# Side-chain substitutions in a minibinder against a bacterial DUF2190 family protein

The target is a DUF2190 family protein from bacteria.

Target sequence: MKNYIQPGNEIAWTNEDVTDAVAVASGDGVVAGSLFGVANGDIAVGDEGTLSLIGVFELAKVSAQAWTFGQKIYWVAADAEATSTAGSNKLIGVAVEAADNPSATGKVRLSAAFTV

Starting binder sequence: QNPYANLSPAAKLAIIDAIKQYLRVVEAQGRRGRENRRILRILRRLLRLVEFLIRRNSGVIRRKLIVVRRRIRRQLNQ

Predicted starting complex, target first:
């Protein structure tokens, strides 16, 4: 196999590919074009870091919202939070654990696919 | 003194949600909201409260407050 580069669980990402880049903290969700990932460390504006595209992550969630196992989970960019509400939000994965209403975080398995 | 020292995590989340709901109403007003003197006064008071809470909290509560602070600052700096 001569065209294999890397496993694809993680990718390099530069925090200056968008007009209004802001500093990214470790564990933050990041929308990079059609990708959604979780930053492995702090990524200052202008720096290169690593996004995890695959895995189960504990993400900040819309607090007044219960989740059930296997529920589709989306990303609210304005609030930097996961939600079970589709609307115009991009799909990022599924809940792998129930979450109470209210609760601050939820566990999401990333889809490892394109988000729109 | 910290008047919020005895608040439960759920109560802190409720405060954050109330501020976010107010922000949704203000943001929906666009330019009219950004030019309204009463709204601007309330936003400045909310900003001081949020900055105080950021200094007194950690983890996900602090992270949610930082996002709210960014939204308030955008409304005030337009």
């Amino acid at each position: 196999m001569k065209n294999y580069i890397q496993p694809g669980n993680e990718i390099a990402w530069t925090n200056e590919d968008v007009t209004d880049a802001v500093a990214v903290a470790s564990g933050d969700g990041v929308v990079a074009g059609s990708l959604f990932g979780v930053a492995n460390g702090d990524i200052a504006v202008g720096d290169e870091g690593t996004l995890s595209l695959i895995g189960v992550f504990e993400l900040a969630k819309v607090s007044a919202q219960a989740w059930t196992f296997g529920q589709k989970i989306y990303w609210v960019a304005a609030d930097a939070e996961a939600t079970s509400t589709a609307g115009s939000n991009k799909l990022i994965g599924v809940a792998v654990e129930a979450a109470d209403n209210p609760s601050a975080t939820g566990k999401v398995r990333l889809s490892a696919a394109f988000t729109v | 003194q910290n008047p919020y020292a005895n608040l439960s995590p759920a109560a802190k989340l409720a405060i954050i949600d109330a501020i976010k709901q107010y922000l949704r109403v203000v943001e929906a007003q666009g330019r009219r909201g950004r030019e309204n003197r009463r709204i601007l006064r309330i936003l400045r008071r909310l900003l001081r409260l949020v900055e105080f809470l950021i200094r007194r909290n950690s983890g996900v509560i602090r992270r949610k407050l930082i996002v709210v602070r960014r939204r308030i600052r955008r409304q005030l700096n337009q």

Every structure and every effect on binding described here is a computed prediction, with nothing measured.

## Ala10 to Gly, Asp17 to Gly, Lys20 to Leu, Arg63 to Met

On binder helix 1, Ala10 grazes target Pro102, Asp17 hydrogen-bonds to target Ser63, and Lys20 lies against target Asp79 while forming a salt bridge with Glu81. Arg63, on helix 4, just reaches target Asp28.

The mutant ranks far worse, so the starting design remains the incumbent. It has no reliable pose to inspect, but lost polar contacts and the helix-loosening effect of glycine are both plausible causes.

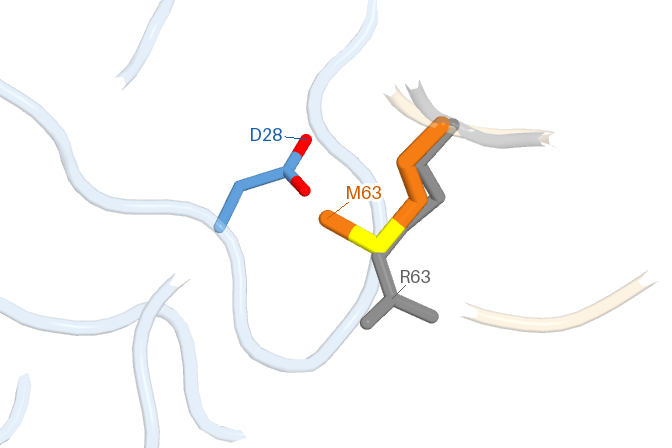
Arg63 to Met near target Asp28, overlaid on the incumbent's pose, with the old side chain gray, the new one orange and the target blue. Throughout, dashed lines are the polar contacts of just the one model drawn; some don't hold up in repeat predictions, and the text doesn't count them.

## Leu13 to Lys, Val60 to Ile, Arg63 to Leu

Binder Leu13 rests on the target's loop residues Ser63, Ser103 and Ala104. On helix 4, Val60 sits against target Ala60, Ala104 and Thr105, while Arg63 skims target Asp28.

The modelled interaction gets much weaker, and the binder cannot be placed with confidence. Lysine may bring a charge into a close-packed spot, and isoleucine may crowd the space valine fills.

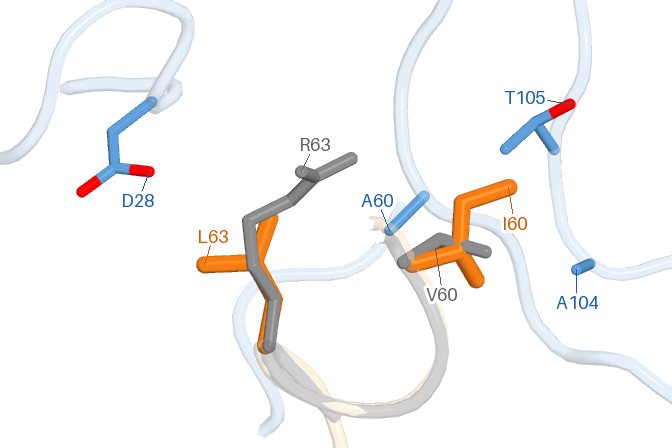
Val60 to Ile and Arg63 to Leu on the incumbent's pose, with target Asp28, Ala60, Ala104 and Thr105.

## Leu13 to Gln, Lys20 to His, Lys64 to Arg

Alongside the loop contact of Leu13 and the salt bridge of Lys20, this mutant alters binder Lys64. That helix 4 residue hydrogen-bonds to the target's Lys61 backbone, pairs with its Glu81 and leans on its Ala104.

By the model, the result is far less likely to bind, and no dependable pose emerges. Histidine is shorter than lysine and mostly neutral, while arginine's broad, flat tip may fit poorly where a compact amine sat.

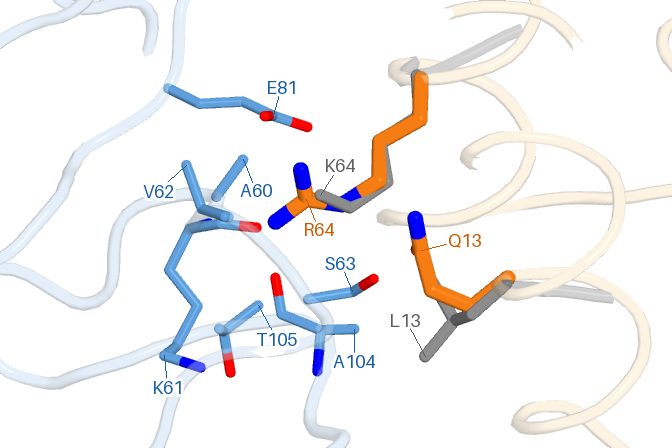
Lys64 to Arg and Leu13 to Gln on the incumbent's pose, near target Lys61, Ser63, Glu81 and Ala104.

## Asp17 to Met, Lys20 to Ser, Lys64 to Val

All the binder residues replaced here make polar contacts: Asp17 with target Ser63, and the lysines with target Glu81.

The combination is expected to hurt badly. Its pose is unresolved, but neither serine nor valine can form a salt bridge, so the target's glutamate probably loses its charge partners.

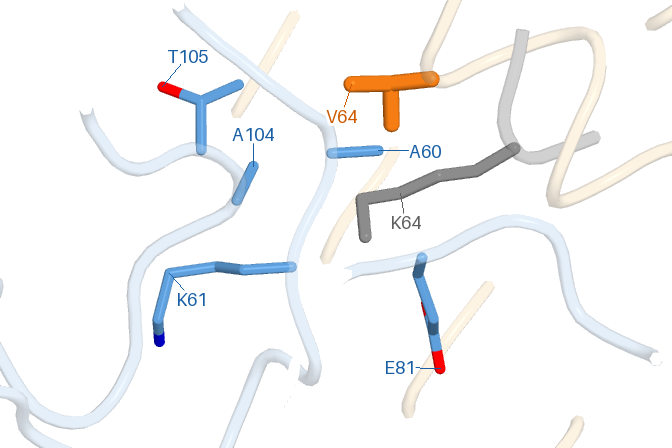
Lys64 to Val among target Ala60, Lys61, Glu81, Ala104 and Thr105.

## Asp17 to Tyr, Lys20 to Arg, Val60 to Leu, Arg63 to Asn

In the incumbent, Asp17 meets target Ser63, Lys20 meets target Asp79 and Glu81, and Val60 nestles by target Ala60, Ala104 and Thr105. Binder Arg63 is peripheral.

This mutant ranks far below the start and lacks a trustworthy pose. Tyrosine, arginine and leucine are all larger than what they replace, so crowding is a reasonable guess, though no single substitution can be blamed.

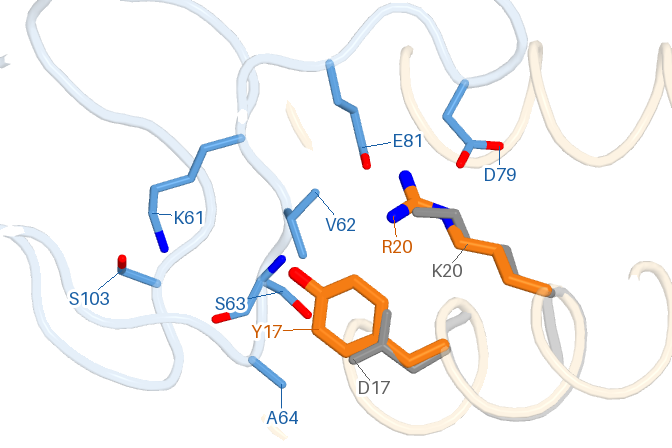
Lys20 to Arg and Asp17 to Tyr on the incumbent's pose, near target Ser63, Asp79 and Glu81.

## Ile15 to Val, Tyr22 to Ala, Gly33 to Ala, Val68 to Gln

None of these binder residues touches the target consistently. Ile15 and Tyr22 lie on helix 1, Gly33 on helix 2 and Val68 on helix 4.

The modelled interaction gets stronger, and all four substitutions enter the new incumbent. Gln68 now hydrogen-bonds to target Asp79, using a reach and an amide group that valine lacks. That bond is an attractive explanation, but the other changes may contribute, for instance through alanine's preference for helices.

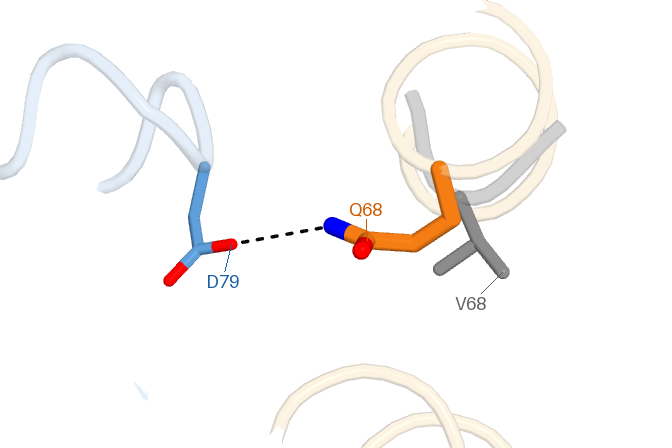
Val68 to Gln beside target Asp79.

## Ala10 to Glu, Leu13 to Ile, Phe52 to Tyr

Binder Ala10 brushes target Pro102, and Leu13 covers the adjoining loop surface. Phe52, on helix 3, has no lasting target contact.

The set is predicted to hurt greatly, leaving no convincing pose. Glutamate may be a poor neighbour for the nonpolar proline ring, and isoleucine, which branches closer to the backbone, may not reproduce leucine's fit.

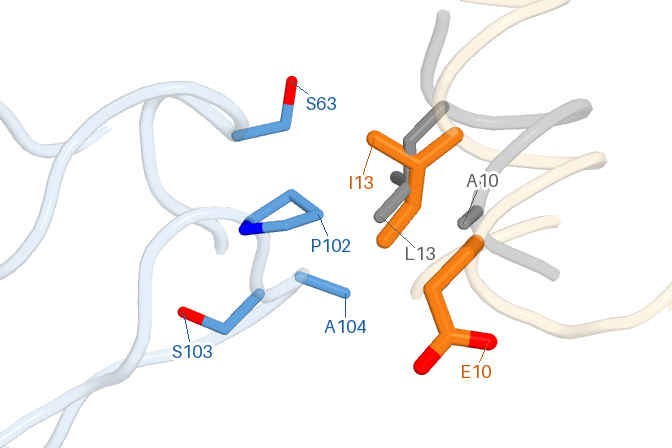
Leu13 to Ile and Ala10 to Glu, with target Ser63, Pro102, Ser103 and Ala104.

## Arg24 to Glu, Arg71 to Trp, Arg74 to Asp

The incumbent's Arg24 and Arg71 form salt bridges with target Asp79, and Arg71 also rests on target Ala78. Binder Arg74 pairs with target Asp20.

Binding becomes far less likely, by the model, and the new contacts cannot be read. Removing positive charges and adding negative ones opposite aspartates presumably turns attraction into repulsion.

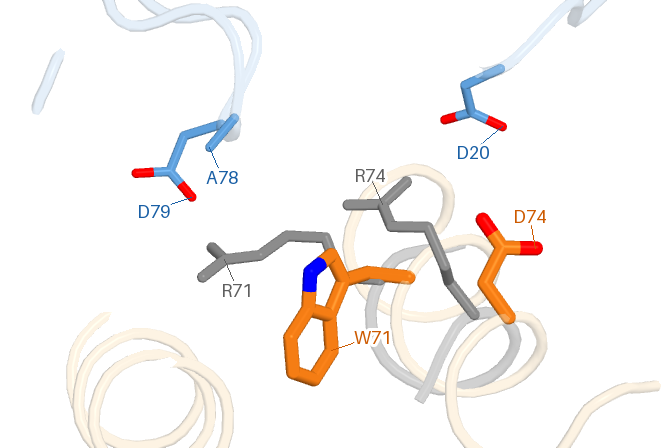
Arg71 to Trp and Arg74 to Asp on the incumbent's pose, with target Asp20, Ala78 and Asp79.

## Lys64 to Ala, Arg71 to Ala, Arg74 to Lys

These residues run along binder helix 4, pairing with target Glu81, Asp79 and Asp20 respectively.

The mutant ranks far worse and finds no settled placement. Lysine preserves the charge at position 74, so suspicion falls mainly on the alanines, which give up both charge and reach.

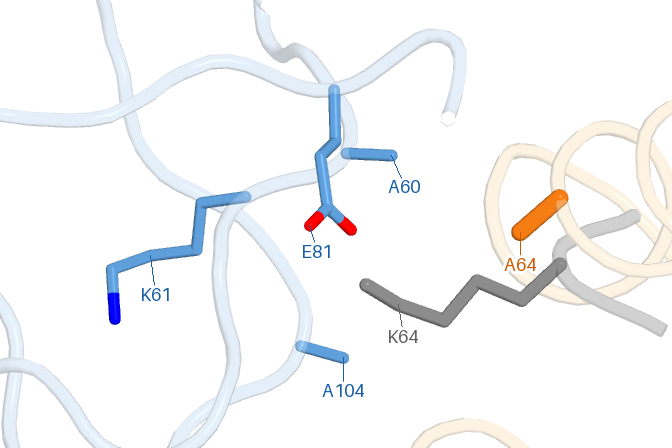
Lys64 to Ala, with target Ala60, Lys61, Glu81 and Ala104.

## Ala18 to Arg, Val67 to Ile, Gln68 to Val

Binder Ala18 has no regular target partner, Val67 lies against target Asp79 and Ala80, and Gln68 hydrogen-bonds to that same aspartate.

The modelled interaction gets weaker, and the incumbent stays. Ile67 keeps valine's contacts and Arg18 gains none, while Val68 loses the hydrogen bond. This supports a role for glutamine, although the larger residue at 67 could also carry a cost.

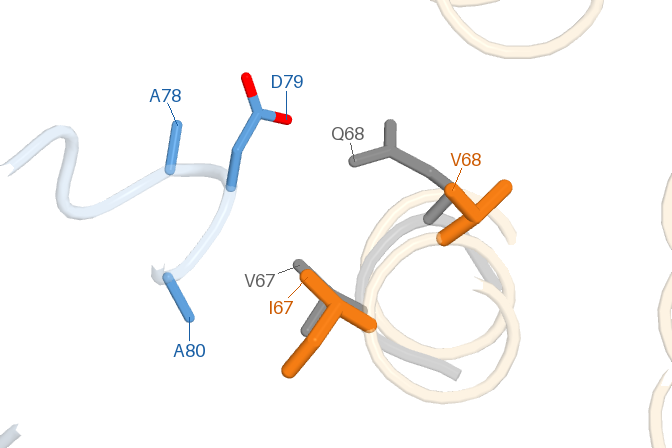
Val67 to Ile and Gln68 to Val beside target Ala78, Asp79 and Ala80.

## Leu13 to His, Asp17 to Ile, Gln68 to Phe

Binder Leu13 and Asp17 converge on target Ser63, through packing and hydrogen bonding respectively, while Gln68 engages target Asp79.

Together these substitutions are expected to hurt severely, and the pose is uncertain. Isoleucine and phenylalanine side chains cannot replace the hydrogen bonds, and histidine's polar ring may sit badly in leucine's place.

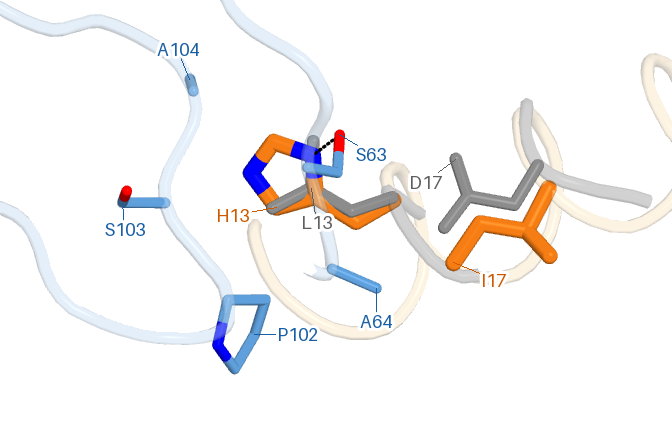
Leu13 to His and Asp17 to Ile near target Ser63, Ser103 and Ala104.

## Asp17 to Pro, Lys20 to Ala, Lys64 to Gly, Arg70 to Trp

Binder Asp17 bonds to target Ser63, the lysines pair with target Glu81, and Arg70 leans on target Val22.

The mutant is much less likely to bind, by the model, and has no credible pose. Besides removing polar contacts, it puts proline into helix 1 and glycine into helix 4, which could destabilize both contacting helices.

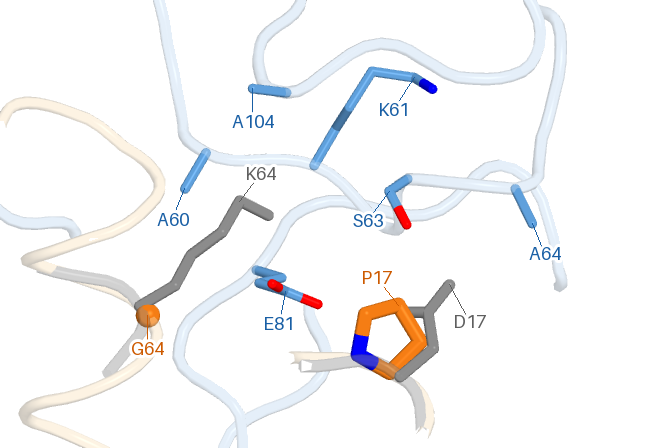
Lys64 to Gly and Asp17 to Pro on the incumbent's pose, near target Lys61, Ser63 and Glu81.

## Leu13 to Tyr, Asp17 to Tyr, Val60 to Trp, Lys64 to Arg

The incumbent's Leu13 and Asp17 meet target Ser63, its Val60 touches target Ala60 and Thr105, and its Lys64 reaches target Lys61, Glu81 and Ala104.

The computed interaction weakens sharply, with no clear docking arrangement. Every replacement is larger, so the helices may be unable to approach the target closely enough.

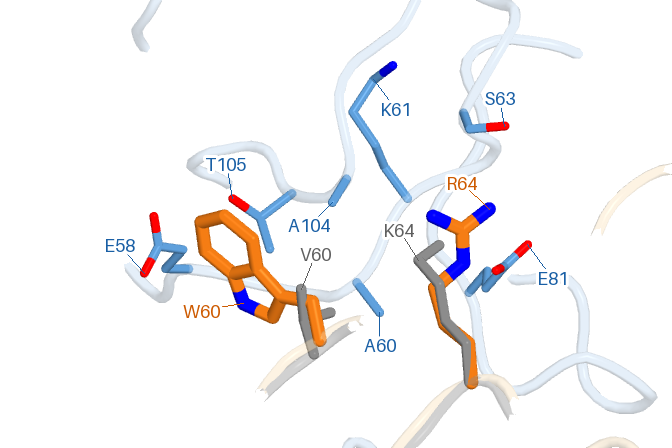
Lys64 to Arg and Val60 to Trp on the incumbent's pose, near target Ala60, Lys61, Glu81 and Thr105.

## Val26 to Ala, Leu46 to Tyr, Leu49 to Ile

Val26 belongs to binder helix 1 and the leucines to helix 3. None is in sustained contact with the target.

This mutant ranks better and becomes the incumbent, carrying all three substitutions forward. The new residues also stay off the interface, so contacts do not explain the gain. A change in how the helices fit together is one possibility.

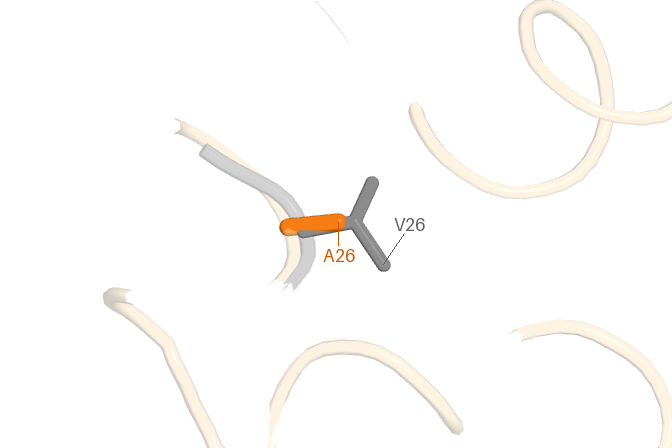
Val26 to Ala, with no target residue close enough to draw.

## Ala26 to Val, Ile42 to Arg, Val67 to Ile

Binder Ala26 and Ile42, the latter on helix 3, lack stable target contacts. Val67 sits against target Asp79 and Ala80.

The model makes this mutant less likely to bind, and it is dropped. Ile67 touches the same residues, and binder Arg24 even regains a salt bridge with target Asp79, so the contacts do not account for the decline. Reversing the change at 26, adding charge at 42 or adding bulk at 67 could each matter.

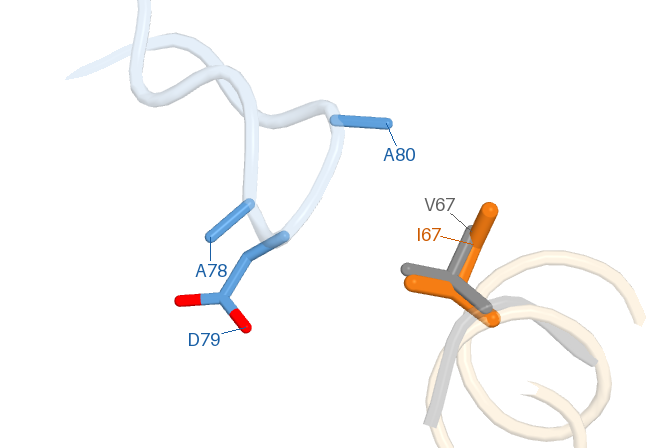
Val67 to Ile next to target Ala78, Asp79 and Ala80.

## Ala10 to Val, Arg32 to Ala, Val50 to Ala

Binder Ala10 only just reaches target Pro102. Arg32 on helix 2 and Val50 on helix 3 make no persistent target contact.

The set is expected to help, and all three substitutions join the incumbent. Val10 now sits against the target's proline, where its extra methyl groups plausibly suit the nonpolar ring. Glycine and glutamate, tried there earlier, offer no such branched surface, though the new alanines may share the credit.

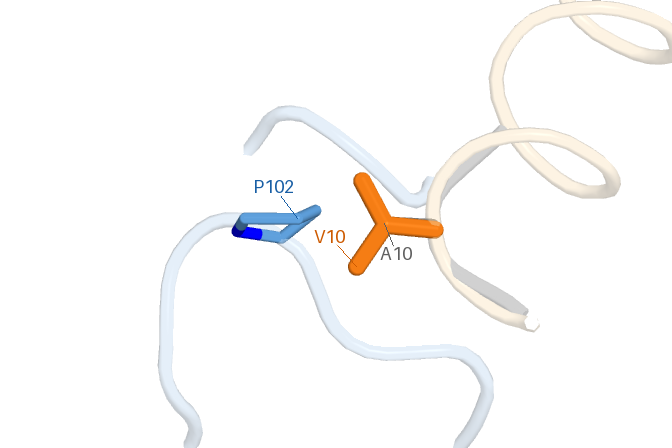
Ala10 to Val beside target Pro102.

## Ile39 to Val, Tyr46 to Leu, Lys64 to His

Binder Lys64 now hydrogen-bonds to the backbones of target Lys61 and Ala104 while pairing with target Glu81. Ile39 and Tyr46, on helix 3, are outside the interface.

The mutant ranks far below the incumbent, and its placement is unreliable. Histidine is the leading suspect because it lacks lysine's reach and dependable charge, but the helix 3 changes cannot be excluded.

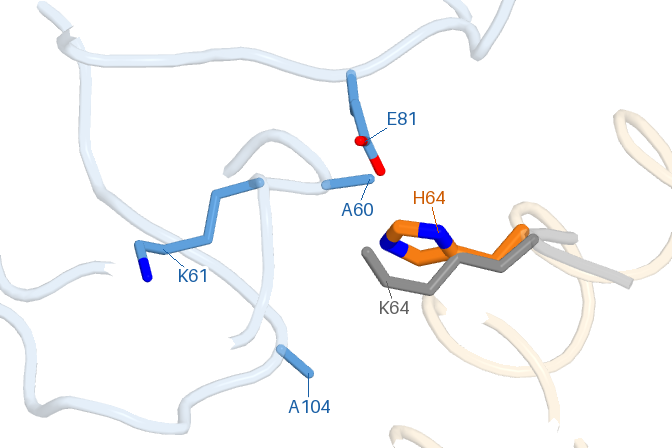
Lys64 to His among target Ala60, Lys61, Glu81 and Ala104.

## Arg63 to Val, Lys64 to Arg, Arg71 to Asn

In this incumbent, Arg63 has no steady partner, Lys64 links the target's backbone and Glu81, and Arg71 contacts target Ala78 and Asp79.

The modelled interaction gets far weaker, with no firm pose, and the incumbent stands. Asparagine cannot keep the salt bridge at 71. Every mutant containing Arg64 fares badly, suggesting that charge alone is insufficient there, although that substitution never appears by itself.

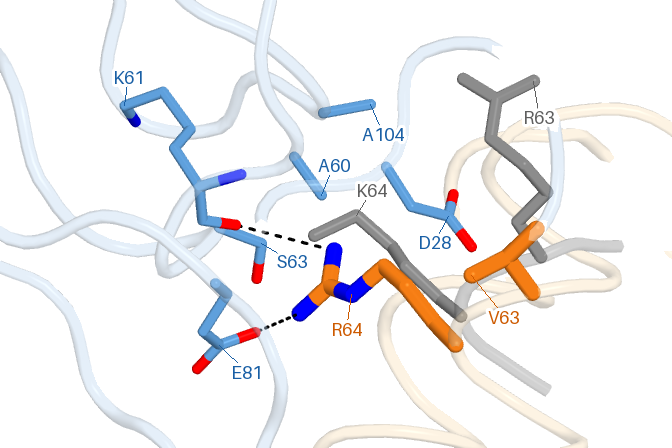
Lys64 to Arg and Arg63 to Val near target Asp28, Lys61, Glu81 and Ala104.

## The final design and what the target wants

The best design is the incumbent formed by Ala10 to Val, Arg32 to Ala and Val50 to Ala. It also carries Ile15 to Val, Tyr22 to Ala, Val26 to Ala, Gly33 to Ala, Leu46 to Tyr, Leu49 to Ile and Val68 to Gln. It ranks far better than the start, with a confidently predicted interface.

Final binder sequence: QNPYANLSPVAKLAVIDAIKQALRVAEAQGRAARENRRILRILRRYLRIAEFLIRRNSGVIRRKLIVQRRRIRRQLNQ

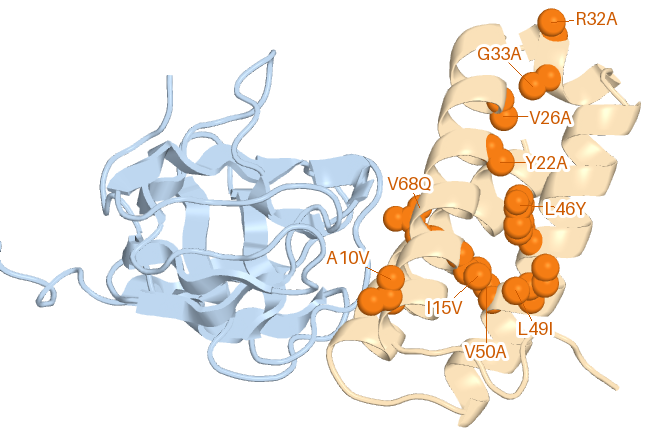
The final complex, with the target pale blue, the binder pale orange and side chains that differ from the start as orange spheres.

The predictions favor positive charges and hydrogen-bond donors facing the target's acidic patch. Binder Lys20 and Lys64 pair with target Glu81, with Lys64 also bonding to the target's backbone, while binder Gln68 and Arg71 engage target Asp79.

Around that patch, they favor modest aliphatic side chains on helices 1 and 4: Val10 on target Pro102, Leu13 on target Ser63, Ser103 and Ala104, Val60 on target Ala60 and Thr105, and Val67 on target Asp79 and Ala80. Binder Asp17 adds a hydrogen bond to target Ser63, and Arg70 rests on target Val22.

Because the substitutions come in groups, these preferences are inferences. The predictions argue against removing or reversing the interface's positive charges, crowding it with aromatics, or putting glycine or proline in the contacting helices. Even conservative swaps at binder positions 13, 20, 60, 64 and 67 appear only in lower-ranked mutants. The favored designs keep the central contacts intact and vary the rim and the supporting scaffold.